# Design review: a three-helix minibinder on an AMP-binding protein

## How the starting design sits

The target is an AMP-binding protein from Streptomyces, possibly a single domain of it. Proteins of this family typically use ATP to activate carboxylic acids. Structures and outcomes alike are in silico predictions, drawn from a model's view of the interface, and none is measured.

Target sequence: MPLAWPKNMPPSLDIPTAGADALLAGAARAYPGRLALLDGEESLTLAELHTAALRVAGGLRRRGLEPGDAVAPHMPHTYWYVVAYYGALCAGLAVAPVNPAQPAAPLRTQLTDCGAKAVFTHPANAVVLAEAAPGTIRLVVHVPGTVAGPAPEGAALPAGSVPLAQLPAGEPLEGCTRQRRGDDGH

The binder is a 68-residue minibinder with three helices. Its middle helix does most of the touching. Tyr30 sits among the target's Ala36, Leu37, Leu49, Val82 and Tyr86, while Ser33 and His37 reach the target's Ala20, Tyr85 and Tyr86. The first helix runs near the target's His77 and Leu38. The third leans on the target's N-terminal loop, around Leu3, Trp5 and Pro6.

Starting design: MESTFSALKEPFEFSLKIKDPEDQRGIKLYAISFTLHEANNPFVSEEERREAREFLEELLREYEEKFG

Computed backbone of the complex, before any changes:
Amino acid sequence: MPLAWPKNMPPSLDIPTAGADALLAGAARAYPGRLALLDGEESLTLAELHTAALRVAGGLRRRGLEPGDAVAPHMPHTYWYVVAYYGALCAGLAVAPVNPAQPAAPLRTQLTDCGAKAVFTHPANAVVLAEAAPGTIRLVVHVPGTVAGPAPEGAALPAGSVPLAQLPAGEPLEGCTRQRRGDDGH
Amino acid sequence: MESTFSALKEPFEFSLKIKDPEDQRGIKLYAISFTLHEANNPFVSEEERREAREFLEELLREYEEKFG
């Protein structure tokens, strides 16, 4: 059954092919101060989410990720997950989520099969990633941890892992970068 | 089974229970955007895409009823 778009949705969306980042951008323009999400005591407005996504996108591109590359979120579903997800979309990347709770062997197989070039991880899940990551991973980014118990010391993170906070440190991408082929995943 | 979409849905559903109508608009627009991507994501299972599409239809219907 075809989807029917409500008449007062933000305009100019290329739905259904690759509308998620464009819809967020349009929503942020139309309703910048409205809440997008709550996660405990943390909240983001539509404008804050979109701005954070563009800054992360800039950081991903400066670190050599190119449109069409796949990235894998490997972390709990907090607001940081959403920021990373949209940051990847705004950078023109494909998003291949992986279950953060799985053992190293199936994780390695999944990362290899999707061709991920980067992984977003949480310190609580990073021990398995350090063991599992295939050699094709060029970037590991870790989100801020509210530790659900003592995390292993820094040896649990893959060598050279980058805090998510360092990705926004340059110029943000100006608007979203999208692939015009209509696929987000290859 | 817990799909990638199902796992993401719980935080969104908590947010969607906020009663302020203007906060609800922003949250629903965000949820529609995210769910639309998952409904078309080739890296999730056909079952996950189908579940995302069903949820998206519900979100769009609710948005039209409330803000149409």

## The three helices and the loop before them

Trial 1 makes four mutations: Leu8 to Glu, Phe34 to Gln, Leu56 to Arg and Glu57 to Leu. In the starting design, Leu8 packs against the target's His77, Phe34 against Tyr85 and Tyr86, and Leu56 and Glu57 against Leu3. So here's the deal with this variant: it is predicted to bind the target far worse, and the starting design stays the working design. The model finds no reliable pose, so there are no new contacts to read. Three greasy side chains become polar or charged at once, which probably hurts, but the trial can't say which matters most.

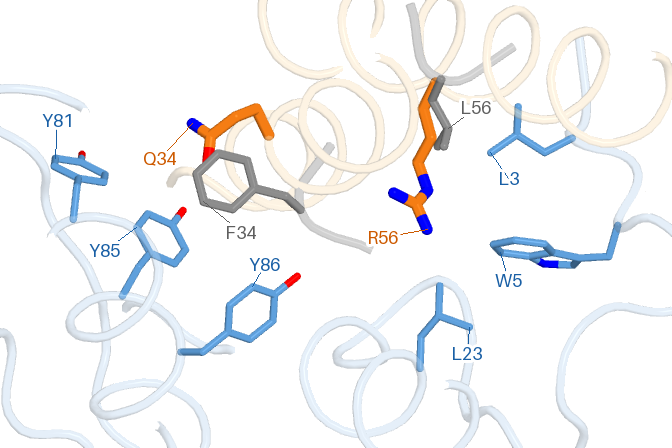
Close-up of Phe34 to Gln and Leu56 to Arg, laid onto the earlier design's pose, with old side chains gray, new ones orange and target residues such as Leu3, Tyr85 and Tyr86 blue. Throughout, dashed lines are the polar contacts of just the one model drawn; only those that persist from model to model count as bonds in the text.

Trial 2 pairs Ser3 to Thr with Pro11 to Trp. Ser3, in the leading loop, has no steady contact, and Pro11, on the first helix, only grazes the target's His77. Summary line: Ser3 to Thr plus Pro11 to Trp and predicted binding to the target. Direction: upward. Both mutations join the working design. Thr3 still has no steady partner, while Trp11 packs on the target's Leu38, Asp39, His77, Thr78 and Val82, and its side chain hydrogen-bonds to the backbone of Leu38. The large aromatic surface is the likelier source of the gain, though the two are never separated.

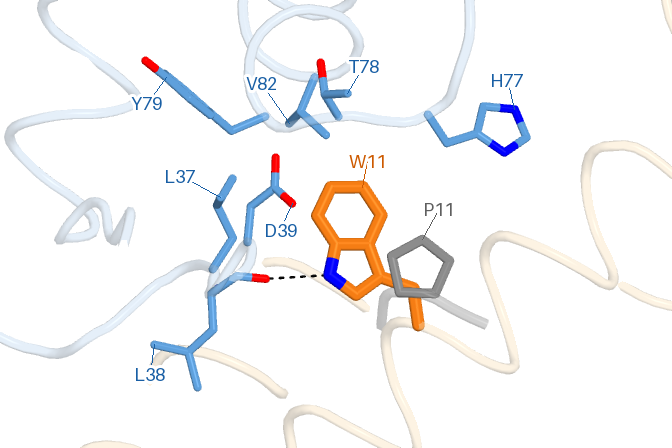
Close-up of Pro11 to Trp beside the target's Leu38, Asp39, His77, Thr78 and Val82.

Trial 3 changes Glu38 to Phe and Phe67 to Met. Glu38, late in the middle helix, hydrogen-bonds to the target's Tyr85; Phe67, near the C-terminus, makes a backbone hydrogen bond to Asn8. Curator note: with both in place, the binder is predicted to bind the target far worse, and neither is kept. Phe38 now packs on the target's Pro97, and Met67 holds nothing steadily. Phenylalanine's side chain cannot replace the lost hydrogen bond to Tyr85, which may be part of the cost.

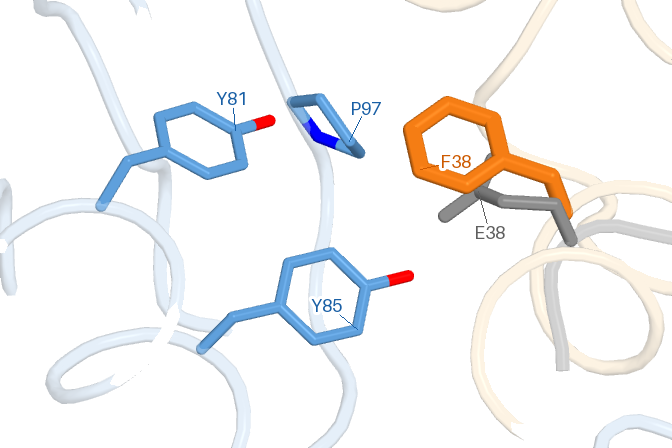
Close-up of Glu38 to Phe near the target's Tyr81, Tyr85 and Pro97.

Trial 4 is a single mutation, Leu60 to Glu, on the third helix where Leu60 packs on the target's Pro6. Introduced into this binder, it is predicted to impair binding severely, so Leu60 stays. Glu60 still lies against Pro6, but a charge in this greasy spot probably pays a price that the contact doesn't repay.

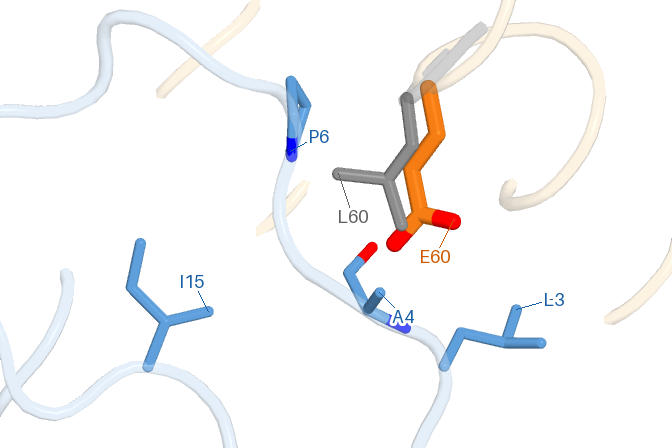
Close-up of Leu60 to Glu by the target's Leu3, Ala4, Pro6 and Ile15.

## The middle helix and its neighbors

Trial 5 takes Tyr30 to Phe, removing one hydroxyl from the side chain that packs on the target's Ala36, Leu37, Leu49, Val82 and Tyr86. So here's the deal with the Tyr30 to Phe variant: it is predicted to bind the target better, and Phe30 enters the working design. All five contacts survive, and neighboring Ile27 now also reaches the target's Leu38. A likely reason is that the hydroxyl had no listed hydrogen-bond partner on the target, so burying it was a cost.

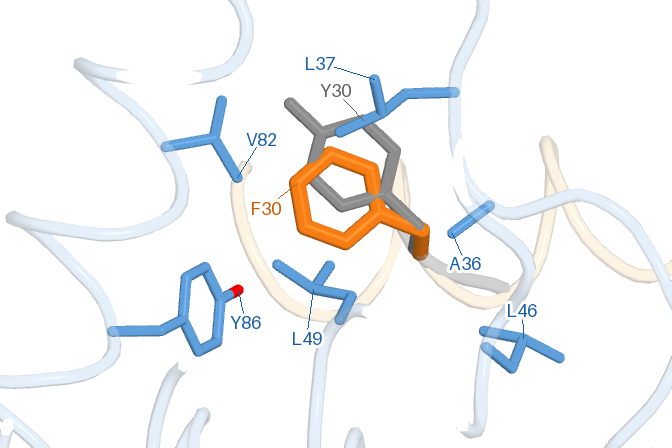
Close-up of Tyr30 to Phe among the target's Ala36, Leu37, Leu49, Val82 and Tyr86.

Trial 6 combines Gly26 to Ile, His37 to Tyr, Phe43 to Met and Arg61 to Val. Gly26 lies close to the strand around the target's Leu35; His37 packs on Ala20, Tyr85 and Leu89 and hydrogen-bonds to Tyr85; Phe43 packs on Ala96 and Cys114; Arg61 has no steady contact. Summary line: these four mutations and predicted binding to the target. Direction: steeply downward. The working design is unchanged. The pose shifts, Tyr37 loses the hydrogen bond to Tyr85, and Trp11 loses its own to the backbone of Leu38. Isoleucine's bulk in place of glycine may push the helix away, but the trial doesn't isolate it.

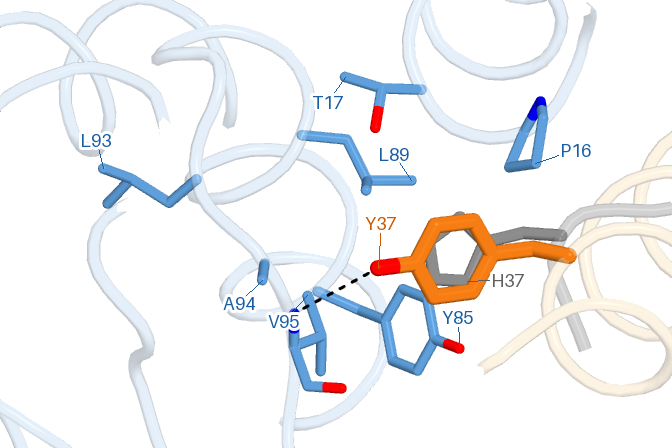
Close-up of His37 to Tyr near the target's Tyr85, Leu89 and Val95.

Trial 7 brings Ser33 to Pro and Leu56 to Lys. Ser33 hydrogen-bonds to the backbone of the target's Ala20 and to Tyr86, and packs on Leu23; Leu56 only brushes Ile15. Curator note: with this pair in place, the binder is expected to bind the target far worse, and both are dropped. Pro33 packs on the target's Trp5, Ala20 and Leu23 but makes neither hydrogen bond, and the pose shifts. Proline also fits poorly inside a helix, a plausible second cost.

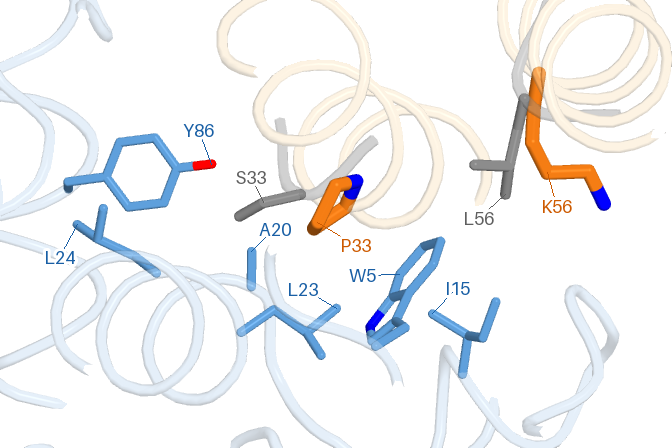
Close-up of Ser33 to Pro and Leu56 to Lys, with the target's Trp5, Ile15, Ala20, Leu23 and Tyr86.

Trial 8 trims Glu57 to Ala on the third helix, where Glu57 has no steady contact in the working design. Introduced alone, the mutation has no predicted effect on binding to the target, and Glu57 stays. Ala57 touches nothing steadily either, which fits the flat result.

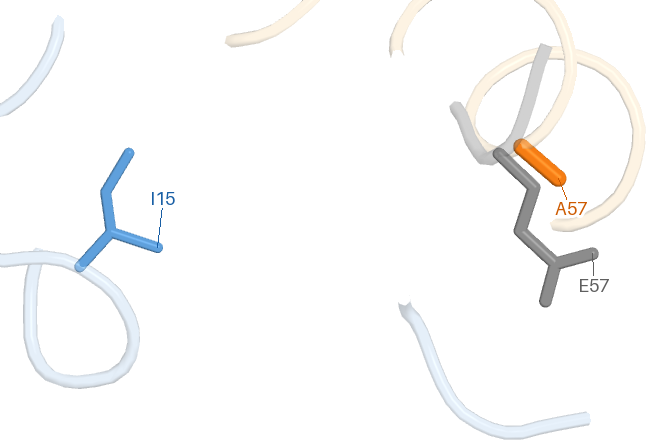
Close-up of Glu57 to Ala, with the target's Ile15 nearby.

Trial 9 joins Leu29 to Val with His37 to Phe. Leu29 packs on the target's Ala27 and Tyr31, and His37 holds Tyr85 as before. So here's the deal with the double variant: it is predicted to bind the target far worse, and the working design stands. Val29 packs on the target's Met9 instead. Phe37 keeps its packing on Ala20, Tyr85 and Leu89 but loses the hydrogen bond, a likely contributor.

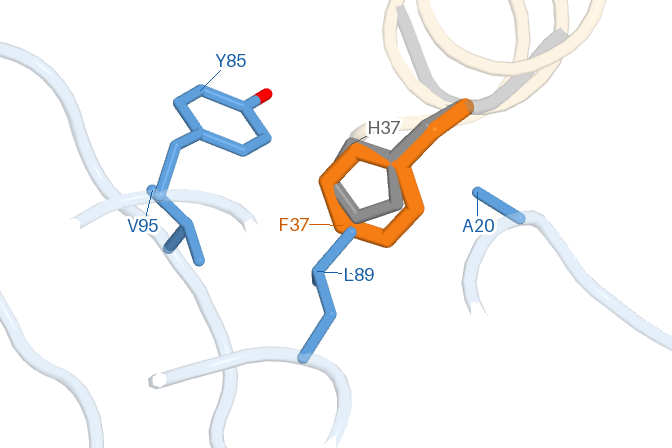
Close-up of His37 to Phe against the target's Ala20, Tyr85, Leu89 and Val95.

Trial 10 makes Glu22 to Pro, Gly26 to Ser, Phe30 to Leu and Leu36 to Val. Glu22 packs on the target's Arg34, Gly26 grazes the strand, Phe30 fills its five-residue pocket, and Leu36 packs on Ile15 and Leu23. Summary line: this set and predicted binding to the target. Direction: strongly downward. None is carried forward. Ser26 gains a hydrogen bond to the backbone of Leu35, yet Leu30 loses Val82 and Val36 loses Ile15. Smaller side chains probably fill the surface less well, though the blame is shared.

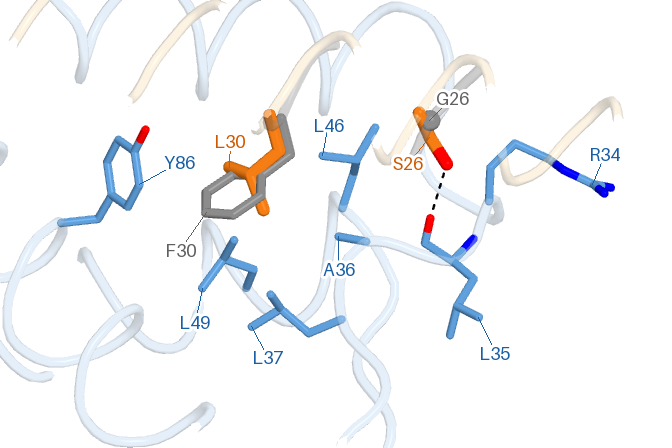
Close-up of Phe30 to Leu and Gly26 to Ser, near the target's Arg34, Leu35, Ala36, Leu49 and Tyr86.

## The first helix, the strand edge and the Tyr85 corner

Trial 11 sets Phe5 to Met, Leu8 to Gln, Trp11 to Lys and Phe30 to Val. Phe5 has no steady contact, Leu8 packs on the target's His77, and Trp11 and Phe30 hold their broad patches. Curator note: with all four in place, the binder is predicted to bind the target worse, and the working design is kept. Gln8 and Lys11 hold nothing steadily, and Val30 keeps only Ala36 and Leu49 in its packing. Lost hydrophobic surface is the probable reason, not divisible among the four.

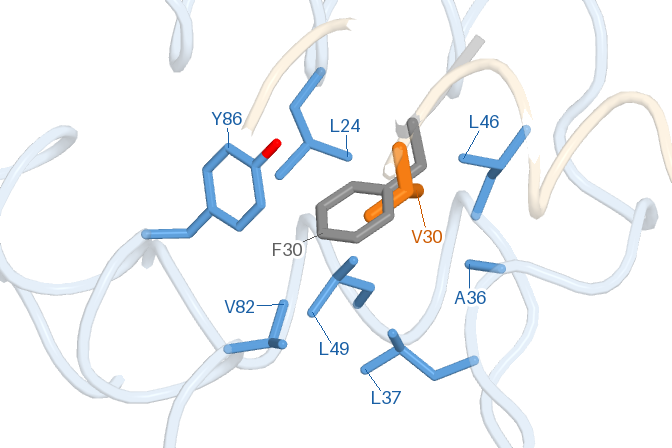
Close-up of Phe30 to Val among the target's Ala36, Leu37, Leu49, Val82 and Tyr86.

Trial 12 swaps Glu10 to Arg on the first helix, at a position without a steady contact. Introduced alone, it has no predicted effect on binding to the target, and Glu10 stays. Arg10 finds no steady partner, so the reversed charge seems to go unnoticed.

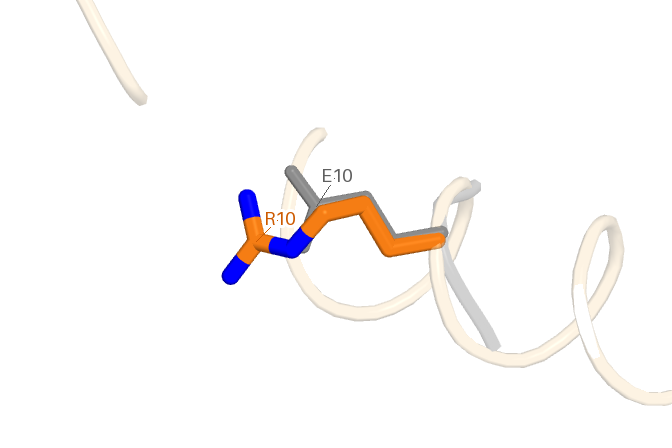
Close-up of Glu10 to Arg, with no target residue close enough to be drawn.

Trial 13 pairs Asp23 to Glu with Leu56 to Ala. Asp23 forms a salt bridge with the target's Arg34 and hydrogen-bonds to the backbone of Leu35; Leu56 grazes Ile15. So here's the deal with this pair: it is predicted to bind the target worse, and neither is adopted. Glu23 barely reaches Leu35, although Glu22 picks up the salt bridge to Arg34. The longer acid probably doesn't suit this spot, but the Leu56 change clouds the reading.

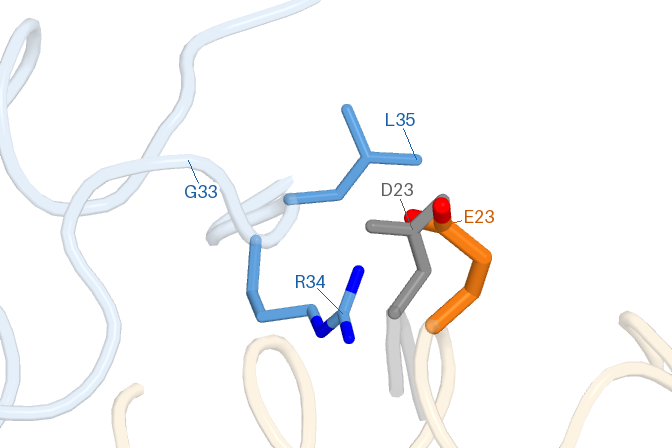
Close-up of Asp23 to Glu beside the target's Gly33, Arg34 and Leu35.

Trial 14 tests His37 to Leu alone, at the residue that packs on the target's Ala20, Tyr85 and Leu89 and hydrogen-bonds to Tyr85. Summary line: His37 to Leu and predicted binding to the target. Direction: downward. His37 remains. Leu37 keeps all that packing and adds Tyr86, so the missing hydrogen bond is the likeliest loss.

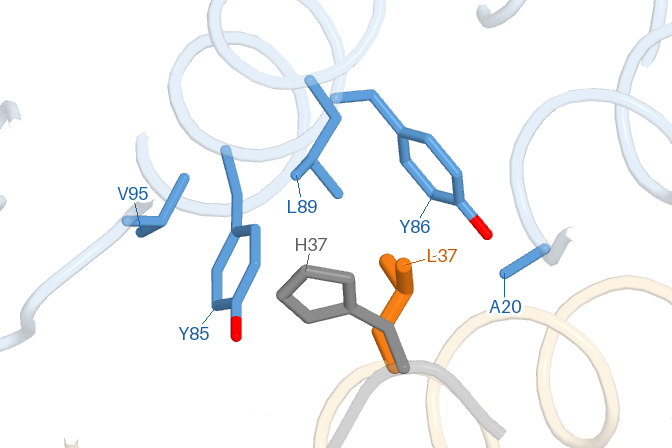
Close-up of His37 to Leu near the target's Ala20, Tyr85, Tyr86 and Leu89.

Trial 15 combines Phe5 to Leu, Glu10 to Arg, Phe14 to Lys and Ile27 to Ala. The first three positions have no steady contact; Ile27 packs on the target's Leu35, Ala36 and Leu38 and shares a backbone-to-backbone hydrogen bond with Leu35. Curator note: with these in place, the binder is predicted to bind the target better, and all four enter the working design. Arg10 now hydrogen-bonds to the backbone of His77, Glu2 and Thr4 gain hydrogen bonds to His77 and Tyr81, and Ala27 keeps its backbone bond while losing its packing. The new polar contacts may outweigh that loss, but no single mutation can claim the gain.

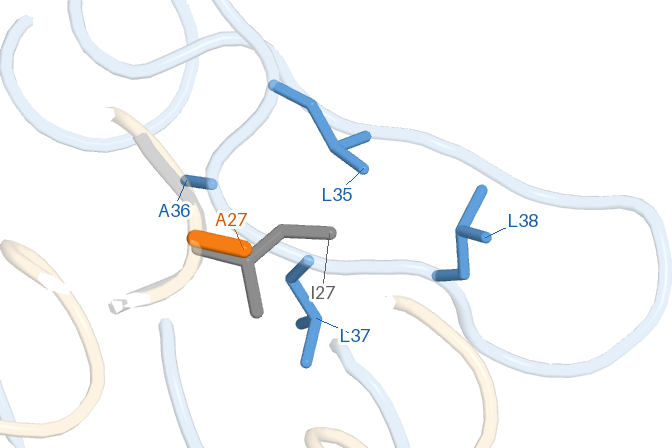
Close-up of Ile27 to Ala along the target's Leu35, Ala36, Leu37 and Leu38.

## The tail and the Arg34 corner

Trial 16 turns the terminal Gly68, which only skims the target's Asn8, to His. Introduced here, it has no predicted effect on binding to the target, and Gly68 stays. His68 makes no steady contact, in keeping with a loose chain end.

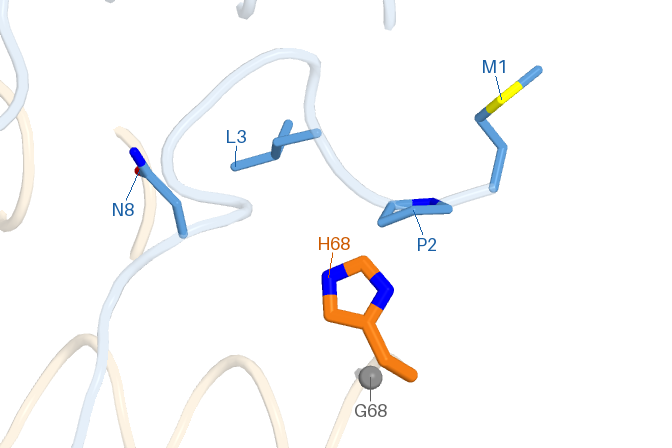
Close-up of Gly68 to His near the target's Met1, Pro2, Leu3 and Asn8.

Trial 17 makes Glu2 to Asn, Arg10 to Leu, Asp20 to Tyr and Asp23 to Tyr. Glu2 and Arg10 hydrogen-bond at the target's His77, and both aspartates form salt bridges with Arg34. So here's the deal with this variant: it is predicted to bind the target far worse, and the working design stands. Tyr23 still packs on Leu35, but Tyr20 and Leu10 hold nothing steadily, and both salt bridges are gone. Losing two negative charges beside an arginine is a likely part of the cost.

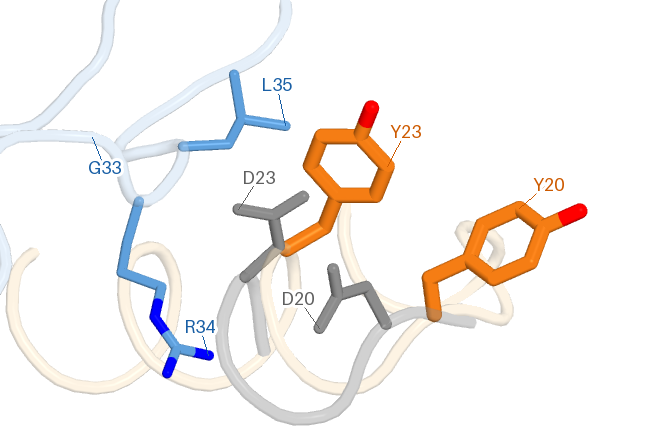
Close-up of Asp23 to Tyr and Asp20 to Tyr by the target's Gly33, Arg34 and Leu35.

## The design that stands

The best design overall is the one from trial 15. It carries Ser3 to Thr, Phe5 to Leu, Glu10 to Arg, Pro11 to Trp, Phe14 to Lys, Ile27 to Ala and Tyr30 to Phe, and is predicted to bind far better than the start.

Final design: METTLSALKRWFEKSLKIKDPEDQRGAKLFAISFTLHEANNPFVSEEERREAREFLEELLREYEEKFG

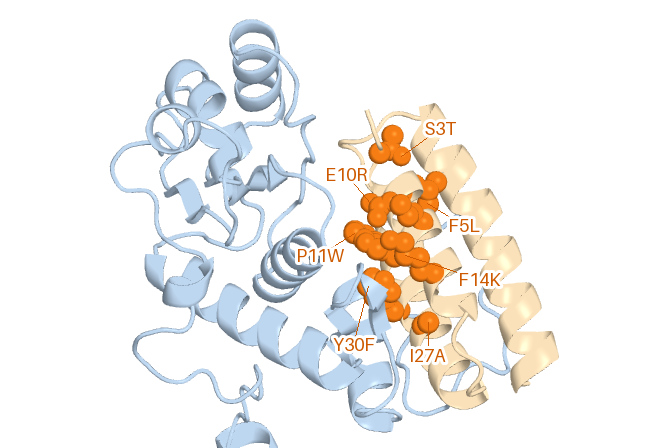
The whole final complex, with the target pale blue, the binder pale orange and the side chains that differ from the start as orange spheres.

## What this target wants from a binder

The predictions favor a middle helix that is greasy at its center and polar at chosen points. Position 30 wants a flat aromatic without a hydroxyl: Phe beats Tyr in a clean comparison, while Leu and Val appear only in losing groups. Position 37 wants His, which both packs on the target's Tyr85 and hydrogen-bonds to it. Leu alone is worse there, and Tyr and Phe sit in losing groups. Ser33 and Glu38 also look worth keeping for their hydrogen bonds, on less certain evidence.

At the target's Arg34, the predictions favor acids at positions 20 and 23, with Asp at 23, though every test there came in company. Beside His77 and Leu38, a broad aromatic at position 11 looks useful, again without an isolated test. On the third helix, position 60 should stay greasy, since Glu alone is strongly disfavored.

Positions 57 and 68 tolerate the single changes tried, and Arg at position 10 is neutral alone but part of a winning set. Avoid charge against the target's Pro6, proline within the middle helix, and trading a hydrogen bond to Tyr85 for grease alone.